Q: How does the starting design, an 89-residue minibinder, sit on its target, a pentapeptide repeat protein?

Target: MAPKPKSRQAPQIDHDILTEDFAAQLDSGAVHDALAADTTLPPFVSPRGQSARLDRCLWRNVTLTAPNARGLRLYDTQIEGSDLANLDLTGGHLERVEITGTRLTGATFTEAQLKSVLFRECKLDLAFFRMARLQHCVFERCNLTDADLYNADLTGTIFKDCDLSRAELSHAKLIQADVRDCRLDGLRGTPADMAGLMISPDQAPQLITLFGVKVKW

Starting binder: HITEADLGGRPPTLAEKKQLLRQFVELAAQKSVVQDQQFAVYGQKTELRRRGPDGNPALARRLEERQIELDRQADVIKAQINEVWRLLT

The predicted pose of the binder on its target:
Amino acid sequence: MAPKPKSRQAPQIDHDILTEDFAAQLDSGAVHDALAADTTLPPFVSPRGQSARLDRCLWRNVTLTAPNARGLRLYDTQIEGSDLANLDLTGGHLERVEITGTRLTGATFTEAQLKSVLFRECKLDLAFFRMARLQHCVFERCNLTDADLYNADLTGTIFKDCDLSRAELSHAKLIQADVRDCRLDGLRGTPADMAGLMISPDQAPQLITLFGVKVKW
Amino acid sequence: HITEADLGGRPPTLAEKKQLLRQFVELAAQKSVVQDQQFAVYGQKTELRRRGPDGNPALARRLEERQIELDRQADVIKAQINEVWRLLT
């Protein structure tokens, strides 16, 4: 059995070979090596019993006609500068995906599996990650205010320079998760589930409130 | 303010610990102010990028330069917080 990588893997995509027939390929439920730019994409249509699959795709400045993408499978794909508010990726599978400069307000990743996913400079306020499983994922400079991470597996997840204010972390798995340099004001959760979380010293007052303690200066 | 050089390898006195705690609180407050500014810039960059590559390239350059400067300021404050914490513990 090959050993698992110790860090996030980047998308394996060659921009030079991308074609501009994304929507045409989507009719078959499978898209590969395609660019969608400055466009509105149709709803993702799953064949009976199967979800759509995207491999080595690039989205730039994309919006969706309708936000339904349940069970969508994305591999080796980059999404940039797009508006995907309220996108429903329930039960989705993302591997080696980078999402940058993108609005994902209210997006749903409930029960999704995310492996080697980077969110950079994304609006993920009010996003739902309930029971999602994240492996080797990174959030960098993201707005995660009021995000719902209830019962998510965040083992080893890195949050760098993120706003996690009022995020719901009850029953989340946070072993080796790293939230240094994040804002944690009003974070909700169970104190026992915080075991193994990596913080910096100046974040301690924000976390102590989970024990019902008031911090006054 | 108290530095490692001031202590010369000895543990701080009670008076020095009180001053180090004051320094820590002040640095944490400074970090919070810089973080507010960082988050505002991150949001502005996200909104500008969503408008596409033909947006406002001069503004995009100014926001990137501002982010780099704020990140540098935050790194300095983080290093100062870590030093004060080490001297306290």

A: Every structure and outcome here is predicted, and none is measured. The binder's first helix lies across a series of target loops. Its Lys31, Asp36, Lys45 and Arg50 form salt bridges, while Phe39 and Tyr42 rest against the loops. From the second helix, Lys78 pairs with target Asp181, and Ile81 and Trp85 meet a target helix at Asp202 and Pro201.

Q: What do Tyr42Lys and Arg50Asp do together in the first helix?

A: This mutant is predicted to bind far more weakly than the start. Tyr42 had packed against target Arg141 and Asp161, and Arg50 had paired with target Asp83. Removing the ring and placing an acid beside Asp83 could both hurt, but no reliable bound structure emerges to show how.

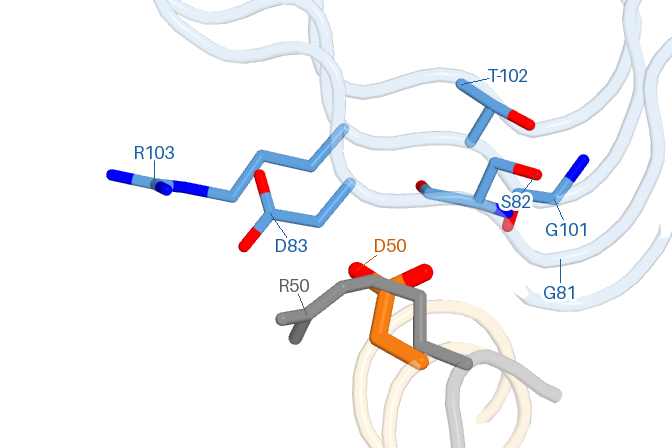
Arg50Asp is laid onto the earlier pose near target Asp83 and Arg103, with the old side chain gray, the new one orange and target residues blue. Each close-up shows one of several predicted models, with close polar atoms joined by dashes; some don't hold up in repeat predictions, and the text doesn't count them.

Q: What about Lys31Ile with Tyr42Phe?

A: Binding is much less likely, by the model, and the binder's placement is uncertain. Isoleucine cannot reproduce Lys31's salt bridges to target Asp181 and Asp202, and phenylalanine lacks tyrosine's hydroxyl. Either substitution could be responsible.

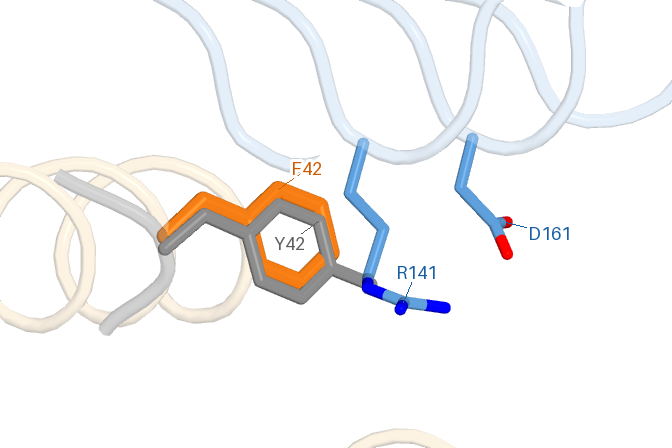
Tyr42Phe is shown beside target Arg141 and Asp161.

Q: And Lys31Leu with Lys45Arg?

A: The pair is predicted to destabilize the complex severely, leaving no dependable pose. Arginine keeps the charge that Lys45 offers target Glu121, so suspicion falls more on removing the charge at binder position 31.

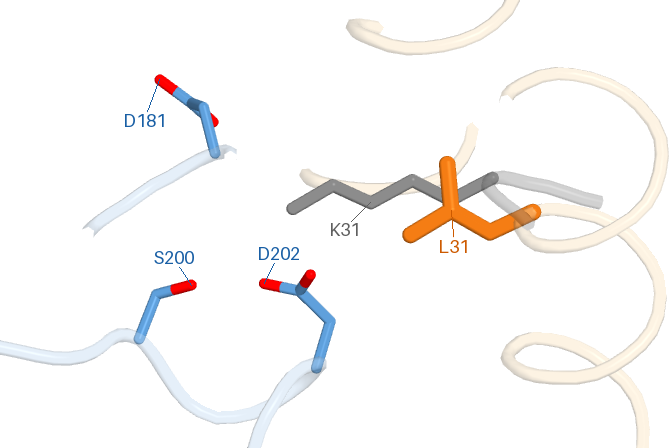
Lys31Leu appears with target Asp181, Ser200 and Asp202.

Q: How do Gln35Ala and Arg49Asn, on the same helix, fare?

A: Much weaker binding is predicted. Gln35 had hydrogen-bonded to the backbone of target Asp181, while Arg49 had bonded to target Thr100 and lain against Gly101. Shorter side chains may not reach these partners, though the new contacts cannot be read with confidence.

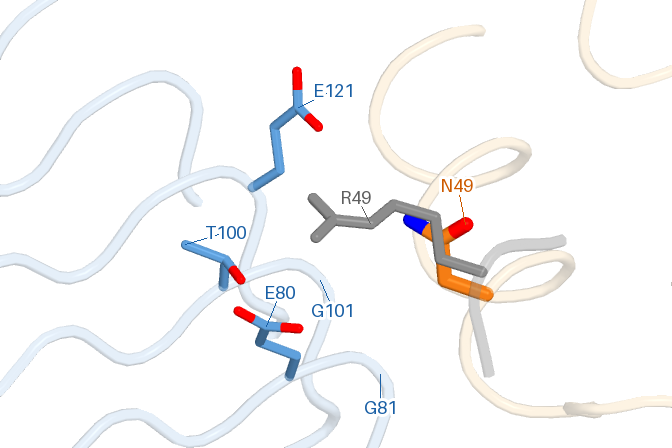
Arg49Asn is shown near target Thr100, Gly101 and Glu121.

Q: What does Gln67Leu do in the second helix?

A: Predicted binding is essentially unchanged, so the start remains the best design so far. Gln67 only grazes target Glu121 and Arg141, and leucine only grazes Arg141. Binder Asp71 gains a salt bridge to that arginine, with no evident net benefit.

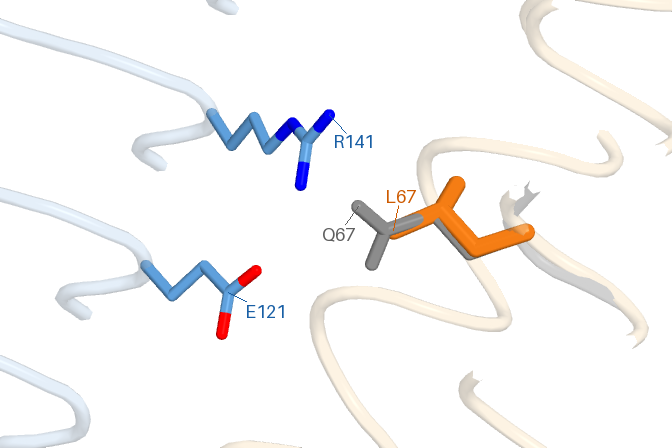
Gln67Leu is drawn with target Glu121 and Arg141.

Q: And Gln67Arg at the same position?

A: This mutant is predicted to bind more tightly and becomes the best design so far. Arg67 forms a salt bridge with target Glu121 and packs against target Arg141, despite their shared charge. Binder Lys45 and Pro53 also gain packing on target Glu121 and Asp38, respectively. The added contacts apparently outweigh any repulsion, including that from binder Glu64, now close to target Glu121.

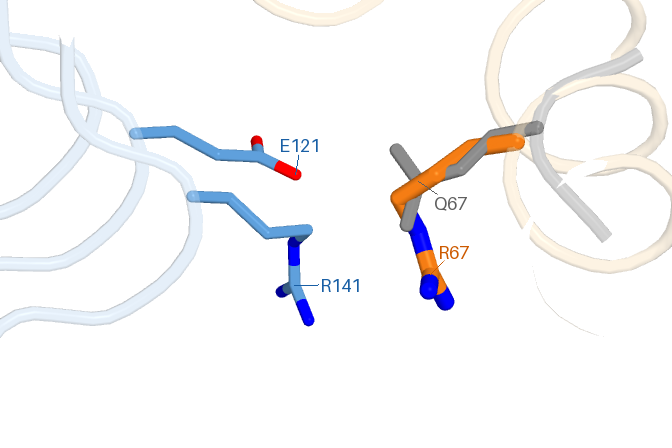
Gln67Arg is drawn with target Glu121 and Arg141.

Q: With Arg67 carried forward, what does Trp85Met do?

A: It leaves predicted stability about level and is not kept. Near the end of the second helix, methionine rests on target Pro201 as tryptophan does, suggesting that this nonpolar contact does not require a large ring.

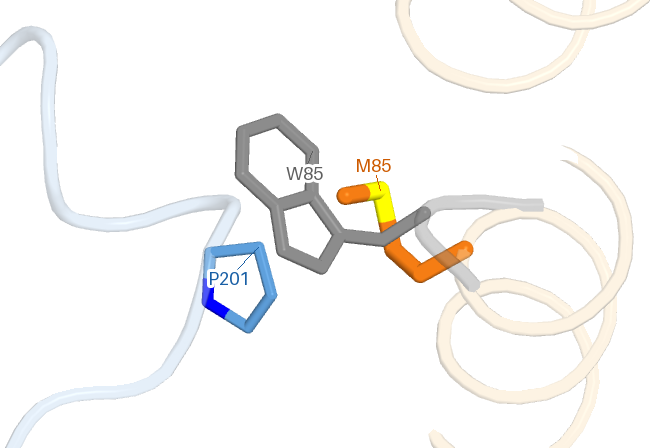
Trp85Met appears beside target Pro201.

Q: What about Arg67Trp?

A: The model makes binding far less likely and settles on no clear arrangement. Tryptophan gives up the salt bridge to target Glu121. Since uncharged glutamine and leucine are both tolerated here, the rigid, bulky ring is the likelier cause of so large a drop.

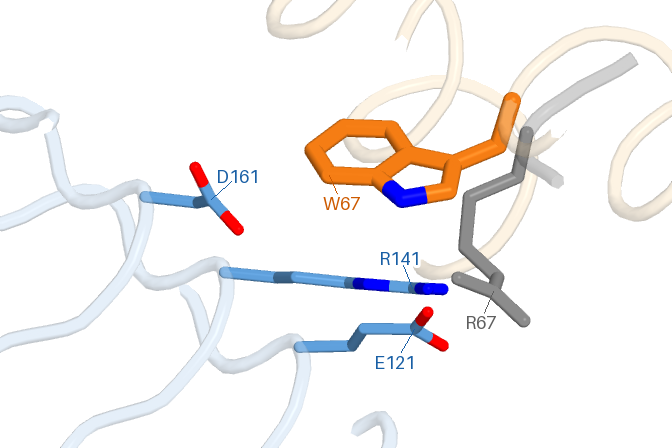
Arg67Trp is shown with target Glu121, Arg141 and Asp161.

Q: How do Phe24Met and Arg49Ser, far apart on the first helix, compare?

A: Together they are predicted to stabilize the complex, and both join Arg67 in the best design so far. Methionine retains the packing on target Pro201 and Asp202. Serine stays against target Gly101 but loses the salt bridge that Arg49 had by now formed with target Glu121, and binder Arg67 loses its own bridge too. Meanwhile, binder Ser32 gains a hydrogen bond to target Arg183, and binder Ile81 reaches target Pro201. The smaller side chains may let the helices settle better, but neither can be credited alone.

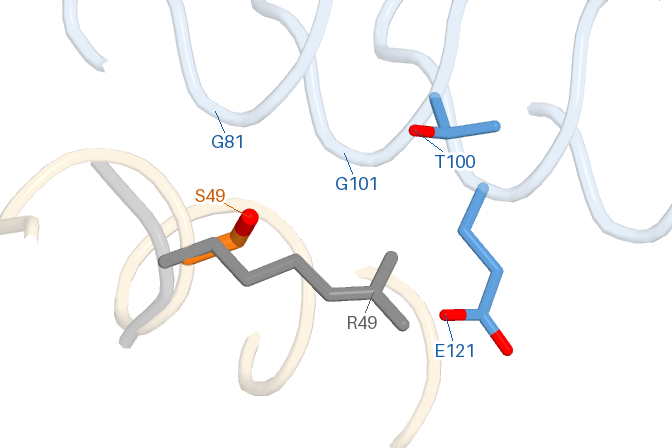
Arg49Ser appears near target Thr100, Gly101 and Glu121.

Q: What happens with Ala28Lys and Asp36Thr, also in the first helix?

A: The mutant is predicted to bind much more weakly, with no trustworthy pose. Ala28 had just brushed target Asp202, and Asp36 had paired with target Arg183. Lysine may be too large for the space despite its suitable charge, or the missing salt bridge may matter.

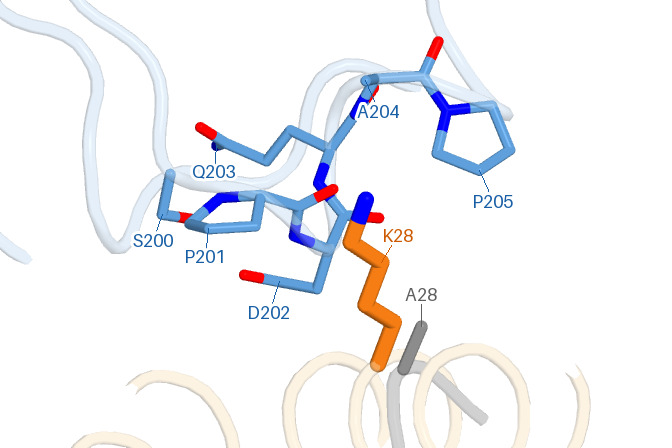
Ala28Lys is laid onto the earlier pose near target Ser200, Pro201 and Asp202.

Q: And Ala28Tyr with Gln35Trp?

A: A large destabilization is predicted. Both original residues touch the target only lightly, Gln35 now along target Asp181 to Arg183. Two big rings could crowd the helix away from the surface, although the mutant's structure is too uncertain to confirm that.

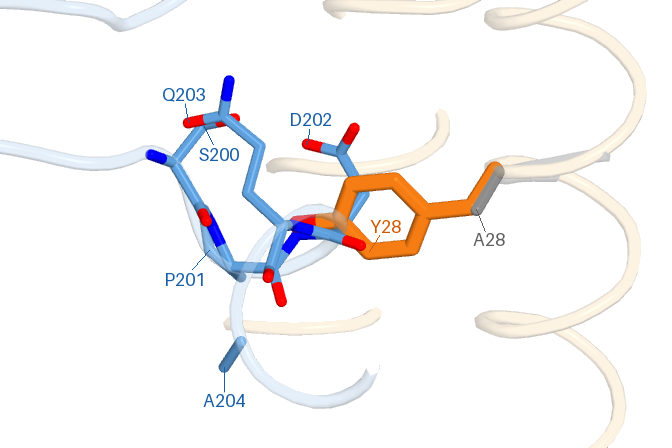
Ala28Tyr is laid onto the earlier pose beside target Ser200 through Ala204.

Q: What does Lys78Arg do in the second helix?

A: Binding is about equally likely, by the model, and lysine stays. Both side chains form a salt bridge with target Asp181, so the charge seems to matter more than its shape.

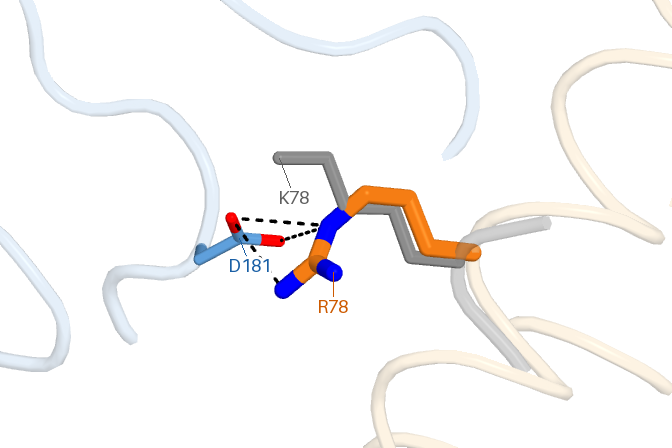
Lys78Arg is shown with target Asp181.

Q: What about the neighboring substitutions Lys45Arg and Thr46Gly?

A: Predicted binding hardly moves, and neither is kept. Arg45 preserves the bridge to target Glu121 but approaches the target's positive Arg141. Glycine loses threonine's packing on target Gly101 and its hydrogen bond to the Glu121 backbone, while binder Ser49 gains a bond to the Gly101 backbone, perhaps compensating. Tolerance of Arg45 here also points toward Lys31Leu as the problem in that earlier pair.

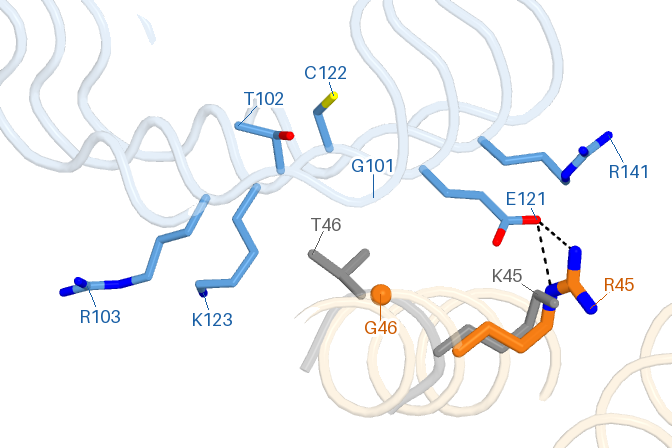
Thr46Gly and Lys45Arg appear with target Gly101, Glu121, Lys123 and Arg141.

Q: How does Asp71Val fare?

A: It is predicted to be neutral for the complex and is not carried forward. Asp71, on the second helix, lies near the like-charged target Asp161, whereas valine makes no lasting contact. That repulsion appears to cost little.

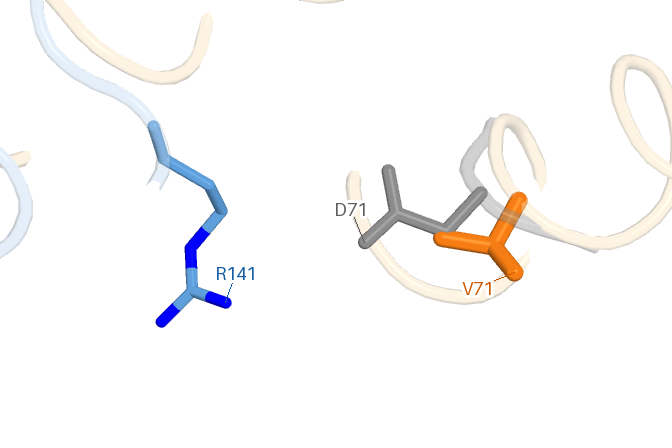
Asp71Val is drawn with target Arg141.

Q: And Phe39Leu with Pro53Tyr?

A: This mutant is predicted to bind more weakly. Leucine keeps Phe39's contacts with target Asp163 and Arg183 but misses Cys162. In the binder's connecting loop, tyrosine loses proline's contact with target Asp38. Reduced packing at either site could explain the decline.

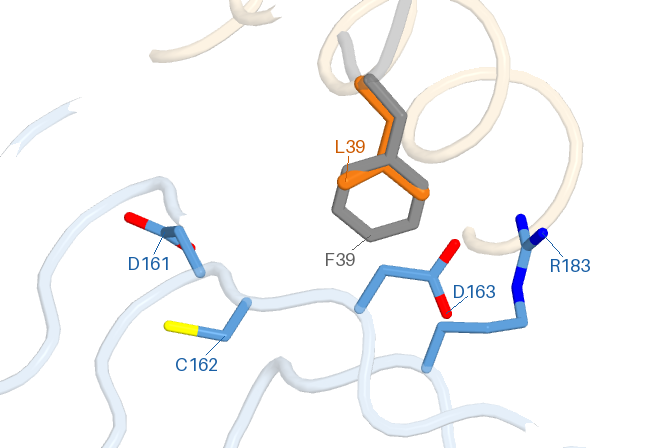
Phe39Leu is shown near target Cys162, Asp163 and Arg183.

Q: What do Arg22Gln and Asp36Thr do together?

A: The predicted stability is much the same, so neither is adopted. Glutamine loosens the contact that Arg22, early in the first helix, has with target Trp217. Threonine replaces the salt bridge to target Arg183 with a hydrogen bond. That seems sufficient, which makes Ala28Lys the likelier culprit in the earlier mutant containing Asp36Thr.

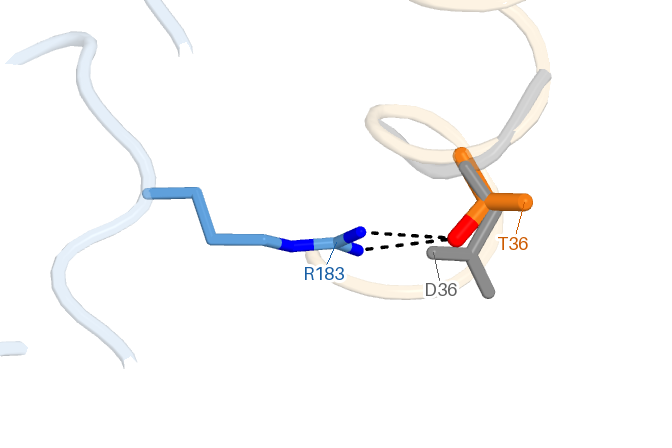
Asp36Thr appears beside target Arg183.

Q: What about Arg22Glu with Ile81Glu?

A: By the model, this mutant is far less likely to bind and has no well-defined pose. Ile81 had packed against target Pro201 and Asp202, so glutamate would put an acid beside an acid and sacrifice a nonpolar contact. Replacing Arg22 next to target Trp217 may contribute too.

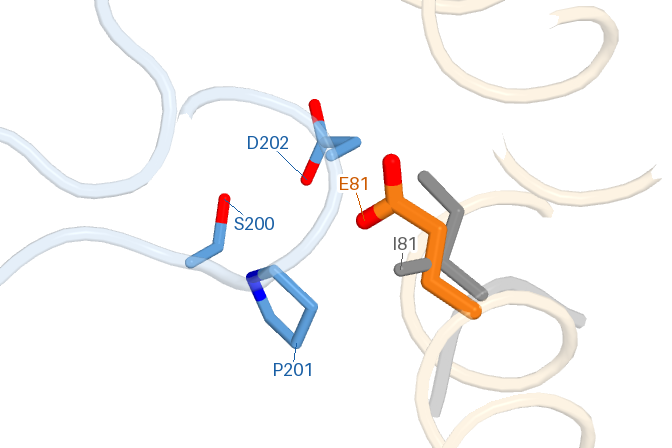
Ile81Glu is laid onto the earlier pose near target Ser200, Pro201 and Asp202.

Q: And Arg50Leu, at the end of the first helix?

A: Tighter binding is predicted, making this the best design so far. Arg50 had paired with target Asp83 but also sat close to the target's positive Arg103. Leucine packs against both, and against target Gly81 and Ser82. Binder Thr46 adds a contact with target Lys123, and binder Ser49 bonds to the backbone of target Gly101, although Lys31 loses its bridge to target Asp181 and Met24 leaves target Pro201. Broader packing and less repulsion plausibly outweigh the losses.

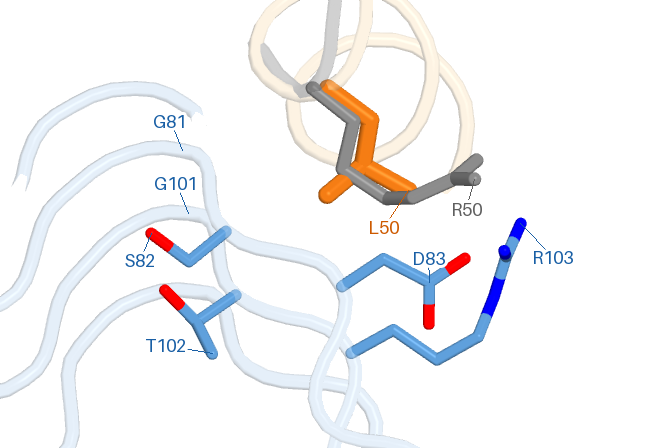
Arg50Leu is shown with target Gly81, Ser82, Asp83 and Arg103.

Q: Which design is best overall?

A: The one carrying Phe24Met, Arg49Ser, Arg50Leu and Gln67Arg. It is predicted to bind far more tightly than the start, with a confidently modelled interface.

Its sequence is: HITEADLGGRPPTLAEKKQLLRQMVELAAQKSVVQDQQFAVYGQKTELSLRGPDGNPALARRLEERRIELDRQADVIKAQINEVWRLLT

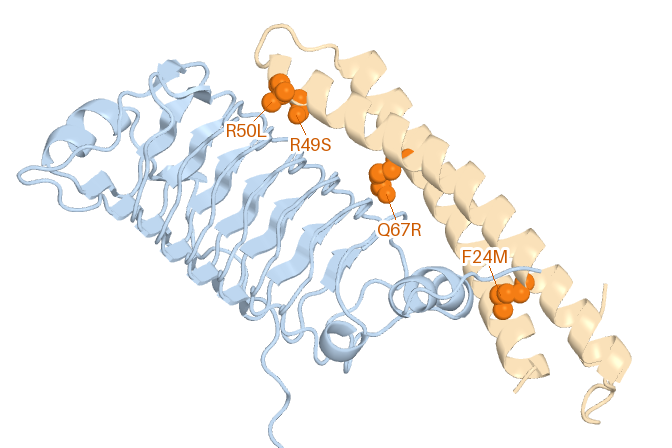
The whole complex shows the target in pale blue and the binder in pale orange, with side chains that differ from the start as orange spheres.

Q: What does this target want from a binder?

A: The predictions favor a helix that spans the target's loops, with aromatic Phe39 over target Cys162, Asp163 and Arg183, and Tyr42 over target Arg141 and Asp161. Around them, positive side chains at binder positions 31, 45 and 78 meet target Asp202, Glu121 and Asp181, respectively, and an acidic or hydrogen-bonding residue at 36 meets target Arg183. Nonpolar side chains at binder positions 24, 81 and 85 cover target Pro201 and Asp202.

The predictions also prefer arginine at binder position 67, Met24 and Ser49 as a pair, and leucine at 50, where the target presents both charges side by side. They argue against a bulky ring at 67. From paired substitutions, and so less certainly, they also disfavor large residues at binder position 28, loss of the charge at 31, and acids at 50 or 81.